# Variants of a minibinder against an Enterobacterales DUF4160 domain-containing protein

The target was a DUF4160 domain-containing protein from Enterobacterales.

Target sequence: MKICSVYGTDIVMFTRDEHCPPHVHANTNNCDLRIEFSFLHNDVRLLDATPVKNKPKIRDIQALCAEMKKEVNLTKVREAWVSVIGNVCLKNKYLFCFENELLLEPEYMDKKILNANYDSKQKVTILTIEGISETIEVEL

Starting binder sequence: MLELLKEALRAAMQYKAETVAILTDMFDEDDASERDWQAILDAMQDHKATMKRIIKRLERLIAEEEAQ

Predicted complex (target, then binder):
């Protein structure tokens, strides 16, 4: 499924055999780039480039990421990901809060996410956190 | 308080700019091993994200202090 395009390079979401974290693909110069997006924030990042010997320069990667960060593209990909993959890749992950921003922790630190759902109409992620009775809504 | 916040902002902006420049040069090198390249990529993206958050907070605190 095509999400957007930058200088003739398509950014696409695969609909088969995909797994967490949420990501899209761009193929350029015989190199597959996996670009991660999130249900907790509106930034994107490059996961990897395969094969590394064909990696594009950072400027080209930044252009792909900048286009993917646009609200219209993030809205489209999040709706598509939930529709096809069926989850938001947050269950059993741990949260860290910094300046009212929620981040996944690489190590076990604080609160475990017991359940997460994305409401595409409101553009919010709804979290159930271990030890907290209320749900938490993250606006995107 | 205001002088300290402005000094911290300048230091954070300088640190971000210098570190991103170094990591960008390392990232674009053709002879990096695959493992080293991945570490450089992760470091650059993590640094940019972290410094963006810190700078945004400092700018907000400075604006609040100047409004008083």
């Amino acid at each position: 499924m095509k999400i957007c395009s930058v200088y003739g390079t398509d950014i696409v979401m695969f609909t088969r055999d995909e797994h967490c974290p949420p990501h899209v693909h761009a193929n350029t110069n015989n190199c597959d780039l996996r670009i991660e997006f999130s249900f907790l924030h509106n930034d994107v990042r490059l996961l990897d480039a395969t094969p590394v010997k064909n990696k594009p320069k950072i400027r080209d990667i930044q252009a792909l990421c900048a286009e993917m960060k646009k609200e219209v593209n993030l809205t489209k990909v999040r709706e598509a990901w939930v529709s096809v993959i069926g989850n938001v890749c947050l269950k059993n992950k741990y949260l860290f809060c910094f300046e009212n921003e929620l981040l996944l922790e690489p190590e076990y630190m604080d609160k475990k996410i017991l359940n997460a759902n994305y409401d595409s109409k409101q553009k919010v992620t709804i979290l159930t956190i271990e030890g907290i009775s209320e749900t938490i809504e993250v606006e995107l | 308080m205001l002088e300290l916040l402005k000094e911290a902002l300048r230091a954070a902006m300088q640190y971000k700019a210098e570190t991103v420049a170094i990591l960008t040069d390392m990232f674009d090198e053709d002879d990096a091993s695959e493992r080293d390249w991945q570490a450089i990529l992760d470091a650059m993206q993590d640094h940019k994200a972290t410094m963006k958050r810190i700078i945004k907070r400092l700018e907000r605190l400075i604006a609040e202090e100047e409004a008083q």

All structures and outcomes below were predicted computationally, and none was tested by experiment.

(1) The first candidate carried p.Gln45Asn in the binder's second helix, where Gln45 lay against target Arg45 and Leu46 and hydrogen-bonded to the Leu46 backbone. With this change, the binder was predicted to bind better, and Asn45 was kept. It preserved the hydrogen bond and the Arg45 contact, while binder Phe27 reached target Leu46 and binder Asp46 lost its salt bridge to target Arg45. The shorter amide may have allowed a closer fit.

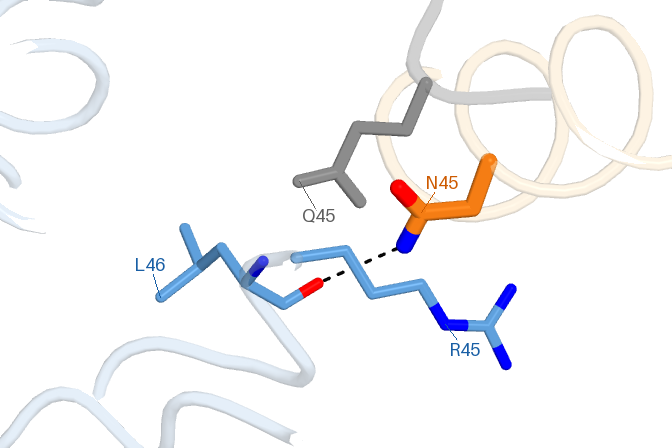
Binder p.Gln45Asn with target Arg45 and Leu46, showing the old side chain in gray, the new in orange and target residues in blue. In every panel, a dashed line is a polar contact in that particular model; the text goes by what most predictions agree on, which may be fewer bonds.

(2) The p.Glu34Lys change reversed the charge of a second-helix residue touching target Val52. Predicted affinity decreased relative to the best design so far. Lys34 still touched Val52, and new contacts appeared elsewhere, so the contacts did not explain the decline. A positive charge may have been unfavorable near the target loop bearing Lys55 and Lys57.

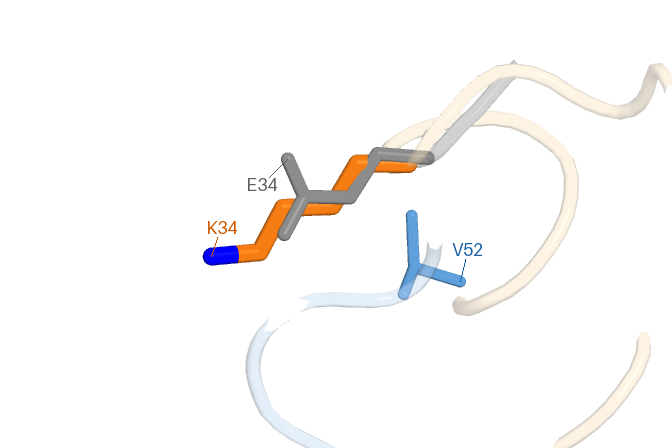
Binder p.Glu34Lys beside target Val52.

(3) This candidate combined p.Thr24Glu and p.Met44Tyr, one in each helix, at positions that both rested against target Ile58. Its modelled binding outperformed the best design so far, and both changes were carried forward. Each new side chain kept the Ile58 contact and added a hydrogen bond to target Gln62. Polar tips on long side chains plausibly suited this target helix, although neither change was tested alone.

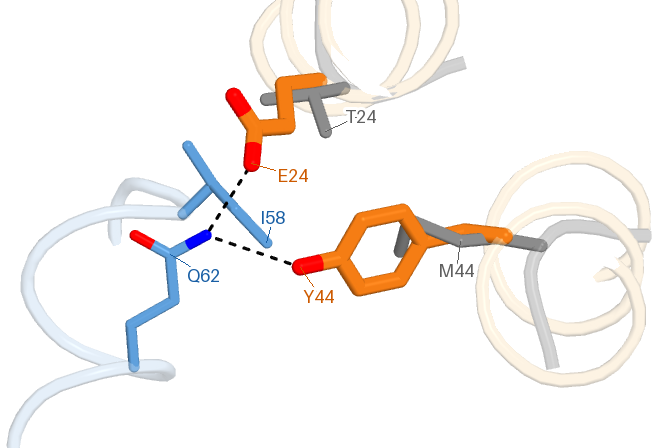
Binder p.Thr24Glu and p.Met44Tyr with target Ile58 and Gln62.

(4) Next came p.Asp28Trp and p.Glu29Tyr. Binder Asp28, ending the first helix, contacted and hydrogen-bonded to target Lys57 and Ile58, while the backbone of loop residue Glu29 bonded to target Lys55. Swapping in both aromatics gave a far weaker predicted binder. The pose shifted, Trp28 touched Ile58 without bonding to its backbone, and Tyr29 made no lasting contact. Lost hydrogen bonds and added bulk could both have contributed.

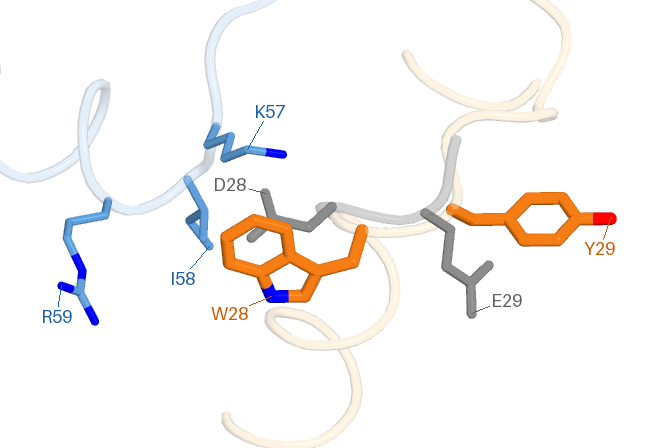
Binder p.Asp28Trp and p.Glu29Tyr with target Lys57, Ile58 and Arg59.

(5) The changes p.Leu41Val and p.Arg57Thr fell in the second helix, where Leu41 met target Leu46 and Arg57 had no consistent partner. The pair was neutral for predicted binding and was not retained. Val41 still met Leu46, and Thr57 grazed target Leu103. A smaller aliphatic residue apparently sufficed at binder position 41.

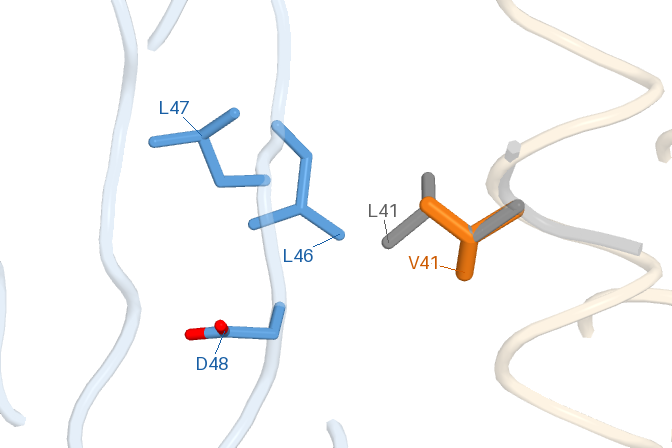
Binder p.Leu41Val with target Leu46, Leu47 and Asp48.

(6) This candidate carried p.Phe27Ile and p.Tyr44Ile. Phe27, in the binder's first helix, lay against target Leu46, Ile58 and Ile61, and Tyr44 engaged target Ile58 and Gln62. The binder was predicted to bind about as well as before, and neither change was kept. In a shifted pose, Ile27 touched only Ile58 and Ile44 had no stable contact. New contacts from binder Arg57 and Arg60 to target Phe96 and Phe98, respectively, may have compensated.

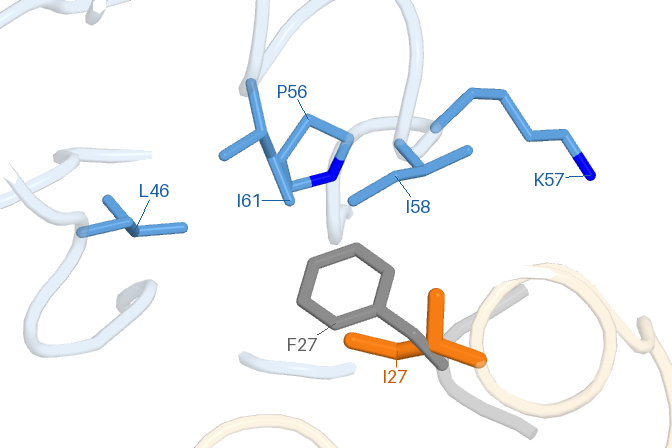
Binder p.Phe27Ile with target Leu46, Ile58, Ile61 and neighboring residues.

(7) The changes p.Asp28Glu and p.Asn45Glu lengthened residues that hydrogen-bonded to the target backbone at Ile58 and Leu46, respectively. Computed affinity fell below that of the best design so far. Both bonds survived, and Glu28 formed a salt bridge to target Lys57, but binder Asp30 lost its own bridge to that lysine and binder Glu29 lost its bond to target Lys55. Extra length at either position may have displaced the binder's loop.

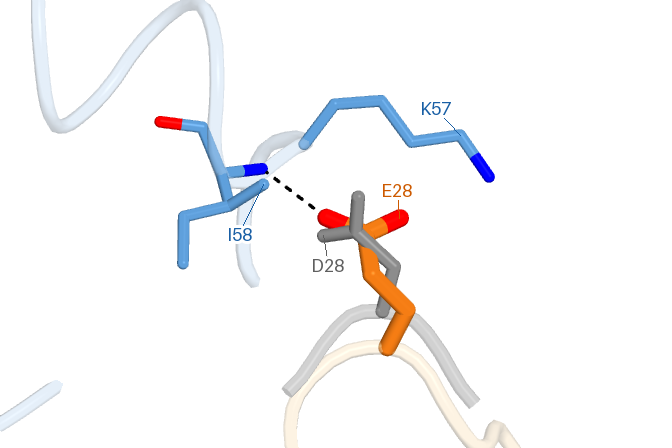
Binder p.Asp28Glu beside target Lys57 and Ile58.

(8) This candidate paired p.Leu41Phe, at the contact with target Leu46, with p.Arg53Lys, at a second-helix position then lacking a steady partner. Its predicted binding fell far short of the best design so far. Phe41 still touched Leu46 and Lys53 remained unengaged, while salt bridges from binder Asp46 and Lys56 to target Arg45 and Glu101 disappeared. Candidate 5 had lost the same bridges without penalty, so crowding by the ring was a plausible but unproven cause.

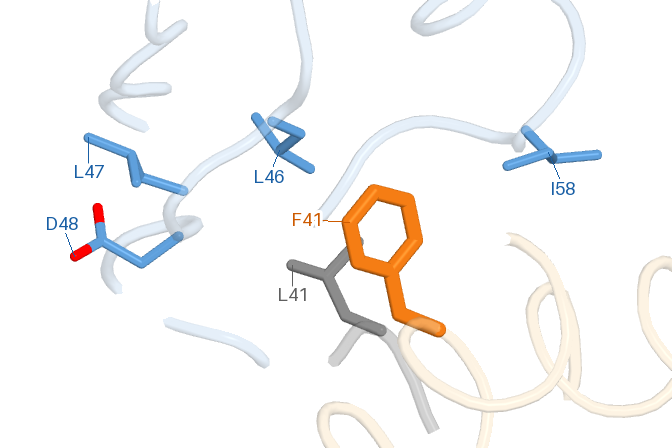
Binder p.Leu41Phe with target Leu46, Leu47, Asp48 and Ile58.

(9) The p.Gln38Phe change replaced a second-helix amide that hydrogen-bonded to the backbone of target Leu47. The resulting binder was expected to bind much like the best design so far, and Gln38 stayed. Phe38 leaned on target Asp48 and Val52, and this packing may have offset the missing bond.

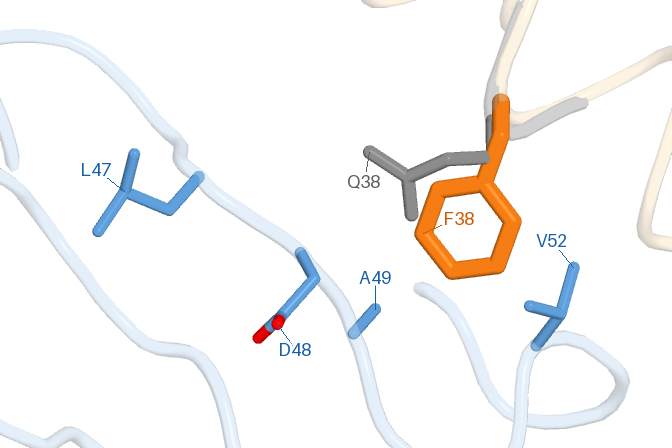
Binder p.Gln38Phe with target Leu47, Asp48, Ala49 and Val52.

(10) The changes p.Phe27Leu and p.Glu29Asp removed the ring facing target Leu46, Ile58 and Ile61 and shortened the loop residue bonded to target Lys55. Together they helped predicted binding, and both were kept. Leu27 only brushed target Lys55 and Ile58, Asp29 preserved the backbone hydrogen bond, and binder Lys52 gained a salt bridge to target Glu101. Smaller residues around the turn may have let the binder settle better, but their contributions were not separated.

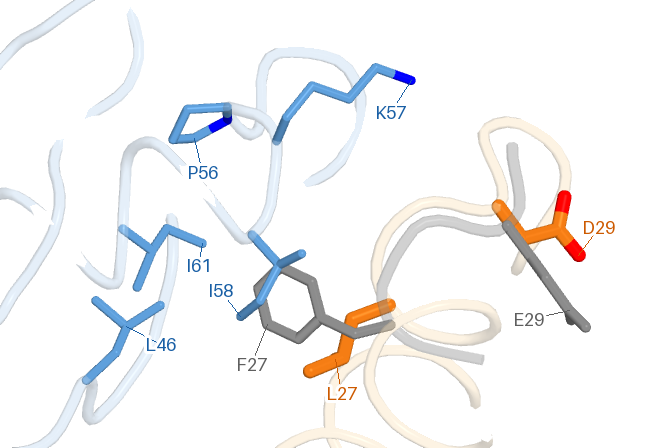
Binder p.Phe27Leu and p.Glu29Asp with target Leu46, Pro56, Lys57, Ile58 and Ile61.

(11) This candidate carried p.Asp28Val alone. Binder Asp28 had rested against target Lys57 and Ile58 and hydrogen-bonded to the Ile58 backbone. The binder was predicted to bind far worse. Val28 merely touched Ile58, the pose moved, and binder Asp29 and Asp30 lost their respective links to target Lys55 and Lys57. Valine's side chain cannot accept a hydrogen bond, which suggested that the carboxylate had anchored the adjoining loop.

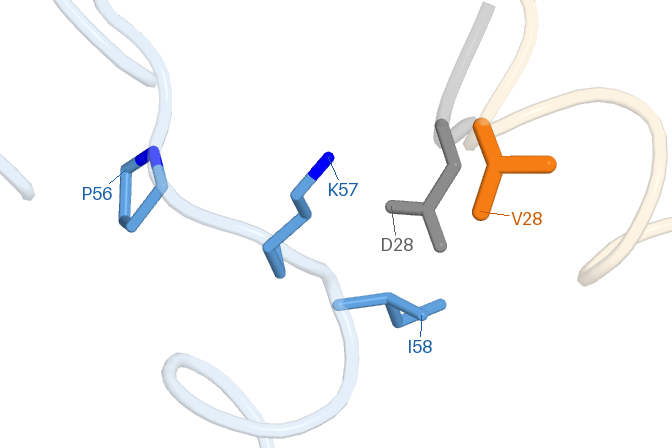
Binder p.Asp28Val with target Pro56, Lys57 and Ile58.

(12) The p.Glu34Asp change shortened the acidic residue beside target Val52. Predicted affinity roughly matched the best design so far, which stayed unchanged. Asp34 maintained the contact. Taken with candidate 2, this suggested that charge mattered more than reach here.

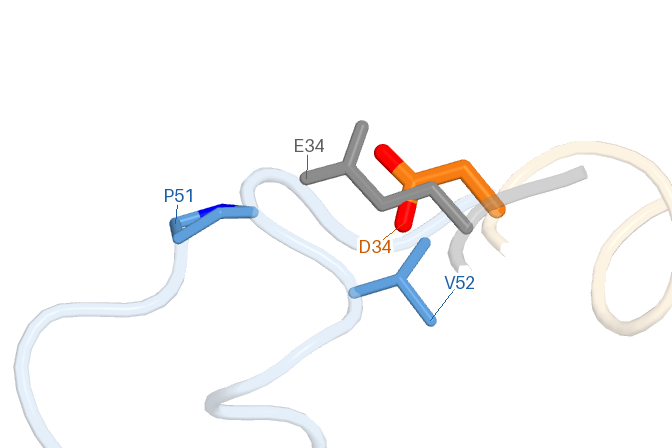
Binder p.Glu34Asp beside target Pro51 and Val52.

(13) The p.Arg53Ile change removed an arginine that by now contacted target Glu99 and Asn100, forming a salt bridge with the former. Modelled binding paralleled the best design so far, and the change was not adopted. Ile53 lightly touched target Phe98, Glu99 and Leu104, and binder Lys52 lost its bridge to target Glu101. These salt bridges probably contributed little overall.

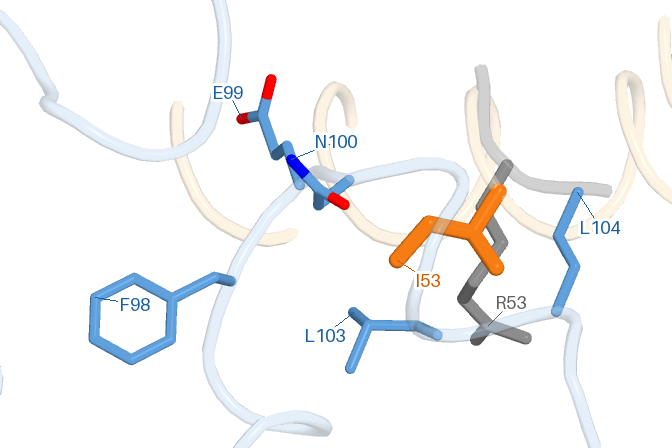
Binder p.Arg53Ile with target Phe98, Glu99, Asn100, Leu103 and Leu104.

(14) This candidate combined p.Asp28Thr, at the hydrogen bond to the target Ile58 backbone, with p.Asp29Glu, which restored the original residue bonded to target Lys55. The swaps gave a far weaker predicted binder. Glu29 kept its backbone bond, but Thr28 only skimmed Ile58, and binder Asp30 lost a salt bridge to Lys55. Threonine appeared unable to stand in for the carboxylate, although the reversion may also have contributed.

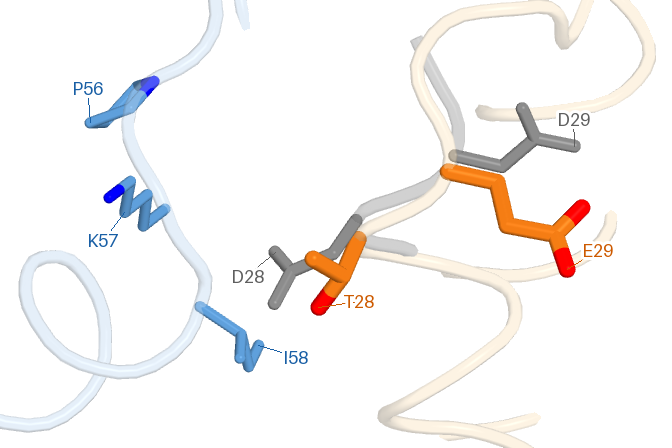
Binder p.Asp28Thr and p.Asp29Glu with target Pro56, Lys57 and Ile58.

(15) The changes p.Asp30Tyr and p.Tyr44Arg replaced a loop acid paired with target Lys55 and Lys57 and the ring engaging target Ile58 and Gln62. The combination hurt predicted binding. Tyr30 made only glancing contact with Lys55, as did Arg44 with Ile58 and Gln62, and binder Asp29 lost its backbone bond. Removing an acid and adding a base near a lysine-rich surface may both have been costly.

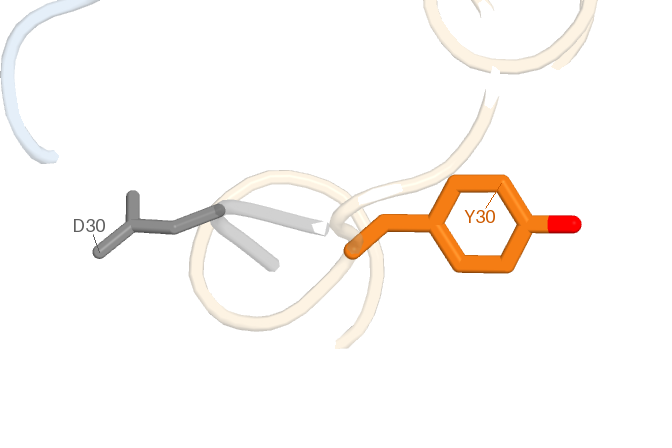
Binder p.Asp30Tyr, with the earlier binder overlaid on the new pose and no target residue near enough to draw.

(16) The p.Leu27Glu change put a charge where leucine had lightly touched target Lys55 and Ile58. The binder was predicted to bind far worse. It could not be placed reliably on the target, so no new contacts could be assigned. A carboxylate may have been poorly tolerated beside the hydrophobic patch that had accommodated phenylalanine, isoleucine and leucine.

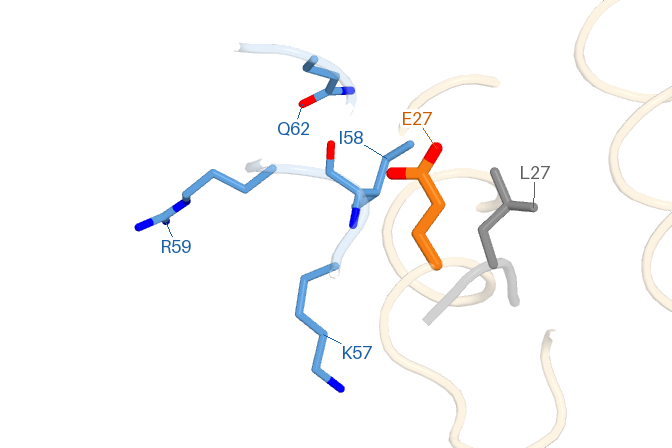
Binder p.Leu27Glu overlaid on the earlier design's pose, with target Lys57, Ile58, Arg59 and Gln62.

The best design overall was candidate 10, which was predicted to bind far better than the starting binder. It carried p.Thr24Glu, p.Phe27Leu, p.Glu29Asp, p.Met44Tyr and p.Gln45Asn.

Final binder sequence: MLELLKEALRAAMQYKAETVAILEDMLDDDDASERDWQAILDAYNDHKATMKRIIKRLERLIAEEEAQ

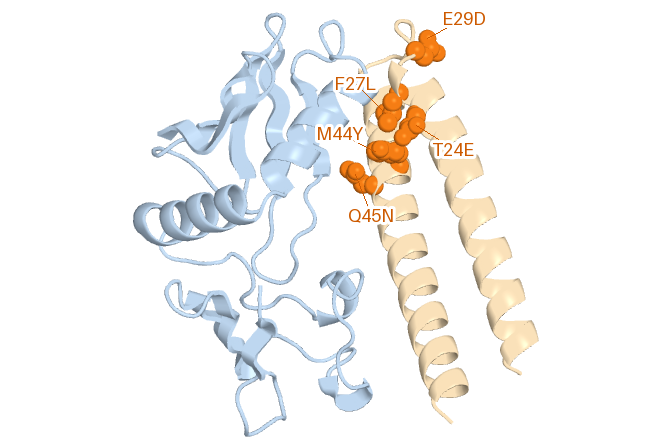
The final complex, with the target in pale blue, the binder in pale orange and side chains differing from the start as orange spheres.

The predictions favored a compact, acidic turn in the binder facing target Lys55, Lys57 and Ile58. Binder Asp28 was the clearest preference, since every candidate replacing it fared worse, including one with valine as its only change. Asp29 and Asp30 completed this turn. Around target Leu46 and Ile58, the favored binder had nonpolar residues at positions 27 and 41, with leucine or valine at the latter, and the short amide Asn45 bonded to the target backbone. Binder Glu24 and Tyr44, favored as a pair, reached target Gln62. Binder Trp37 lay against target Ala49, Val52 and Lys55 but was never varied, while positions 38, 53 and 57 each tolerated a very different side chain.

The predictions argued against glutamate at binder position 27, lysine at 34 and loss of the aspartate at 28. Aromatic residues in the turn or at 41, and arginine at 44, were also disfavored, although only paired changes supported those cautions.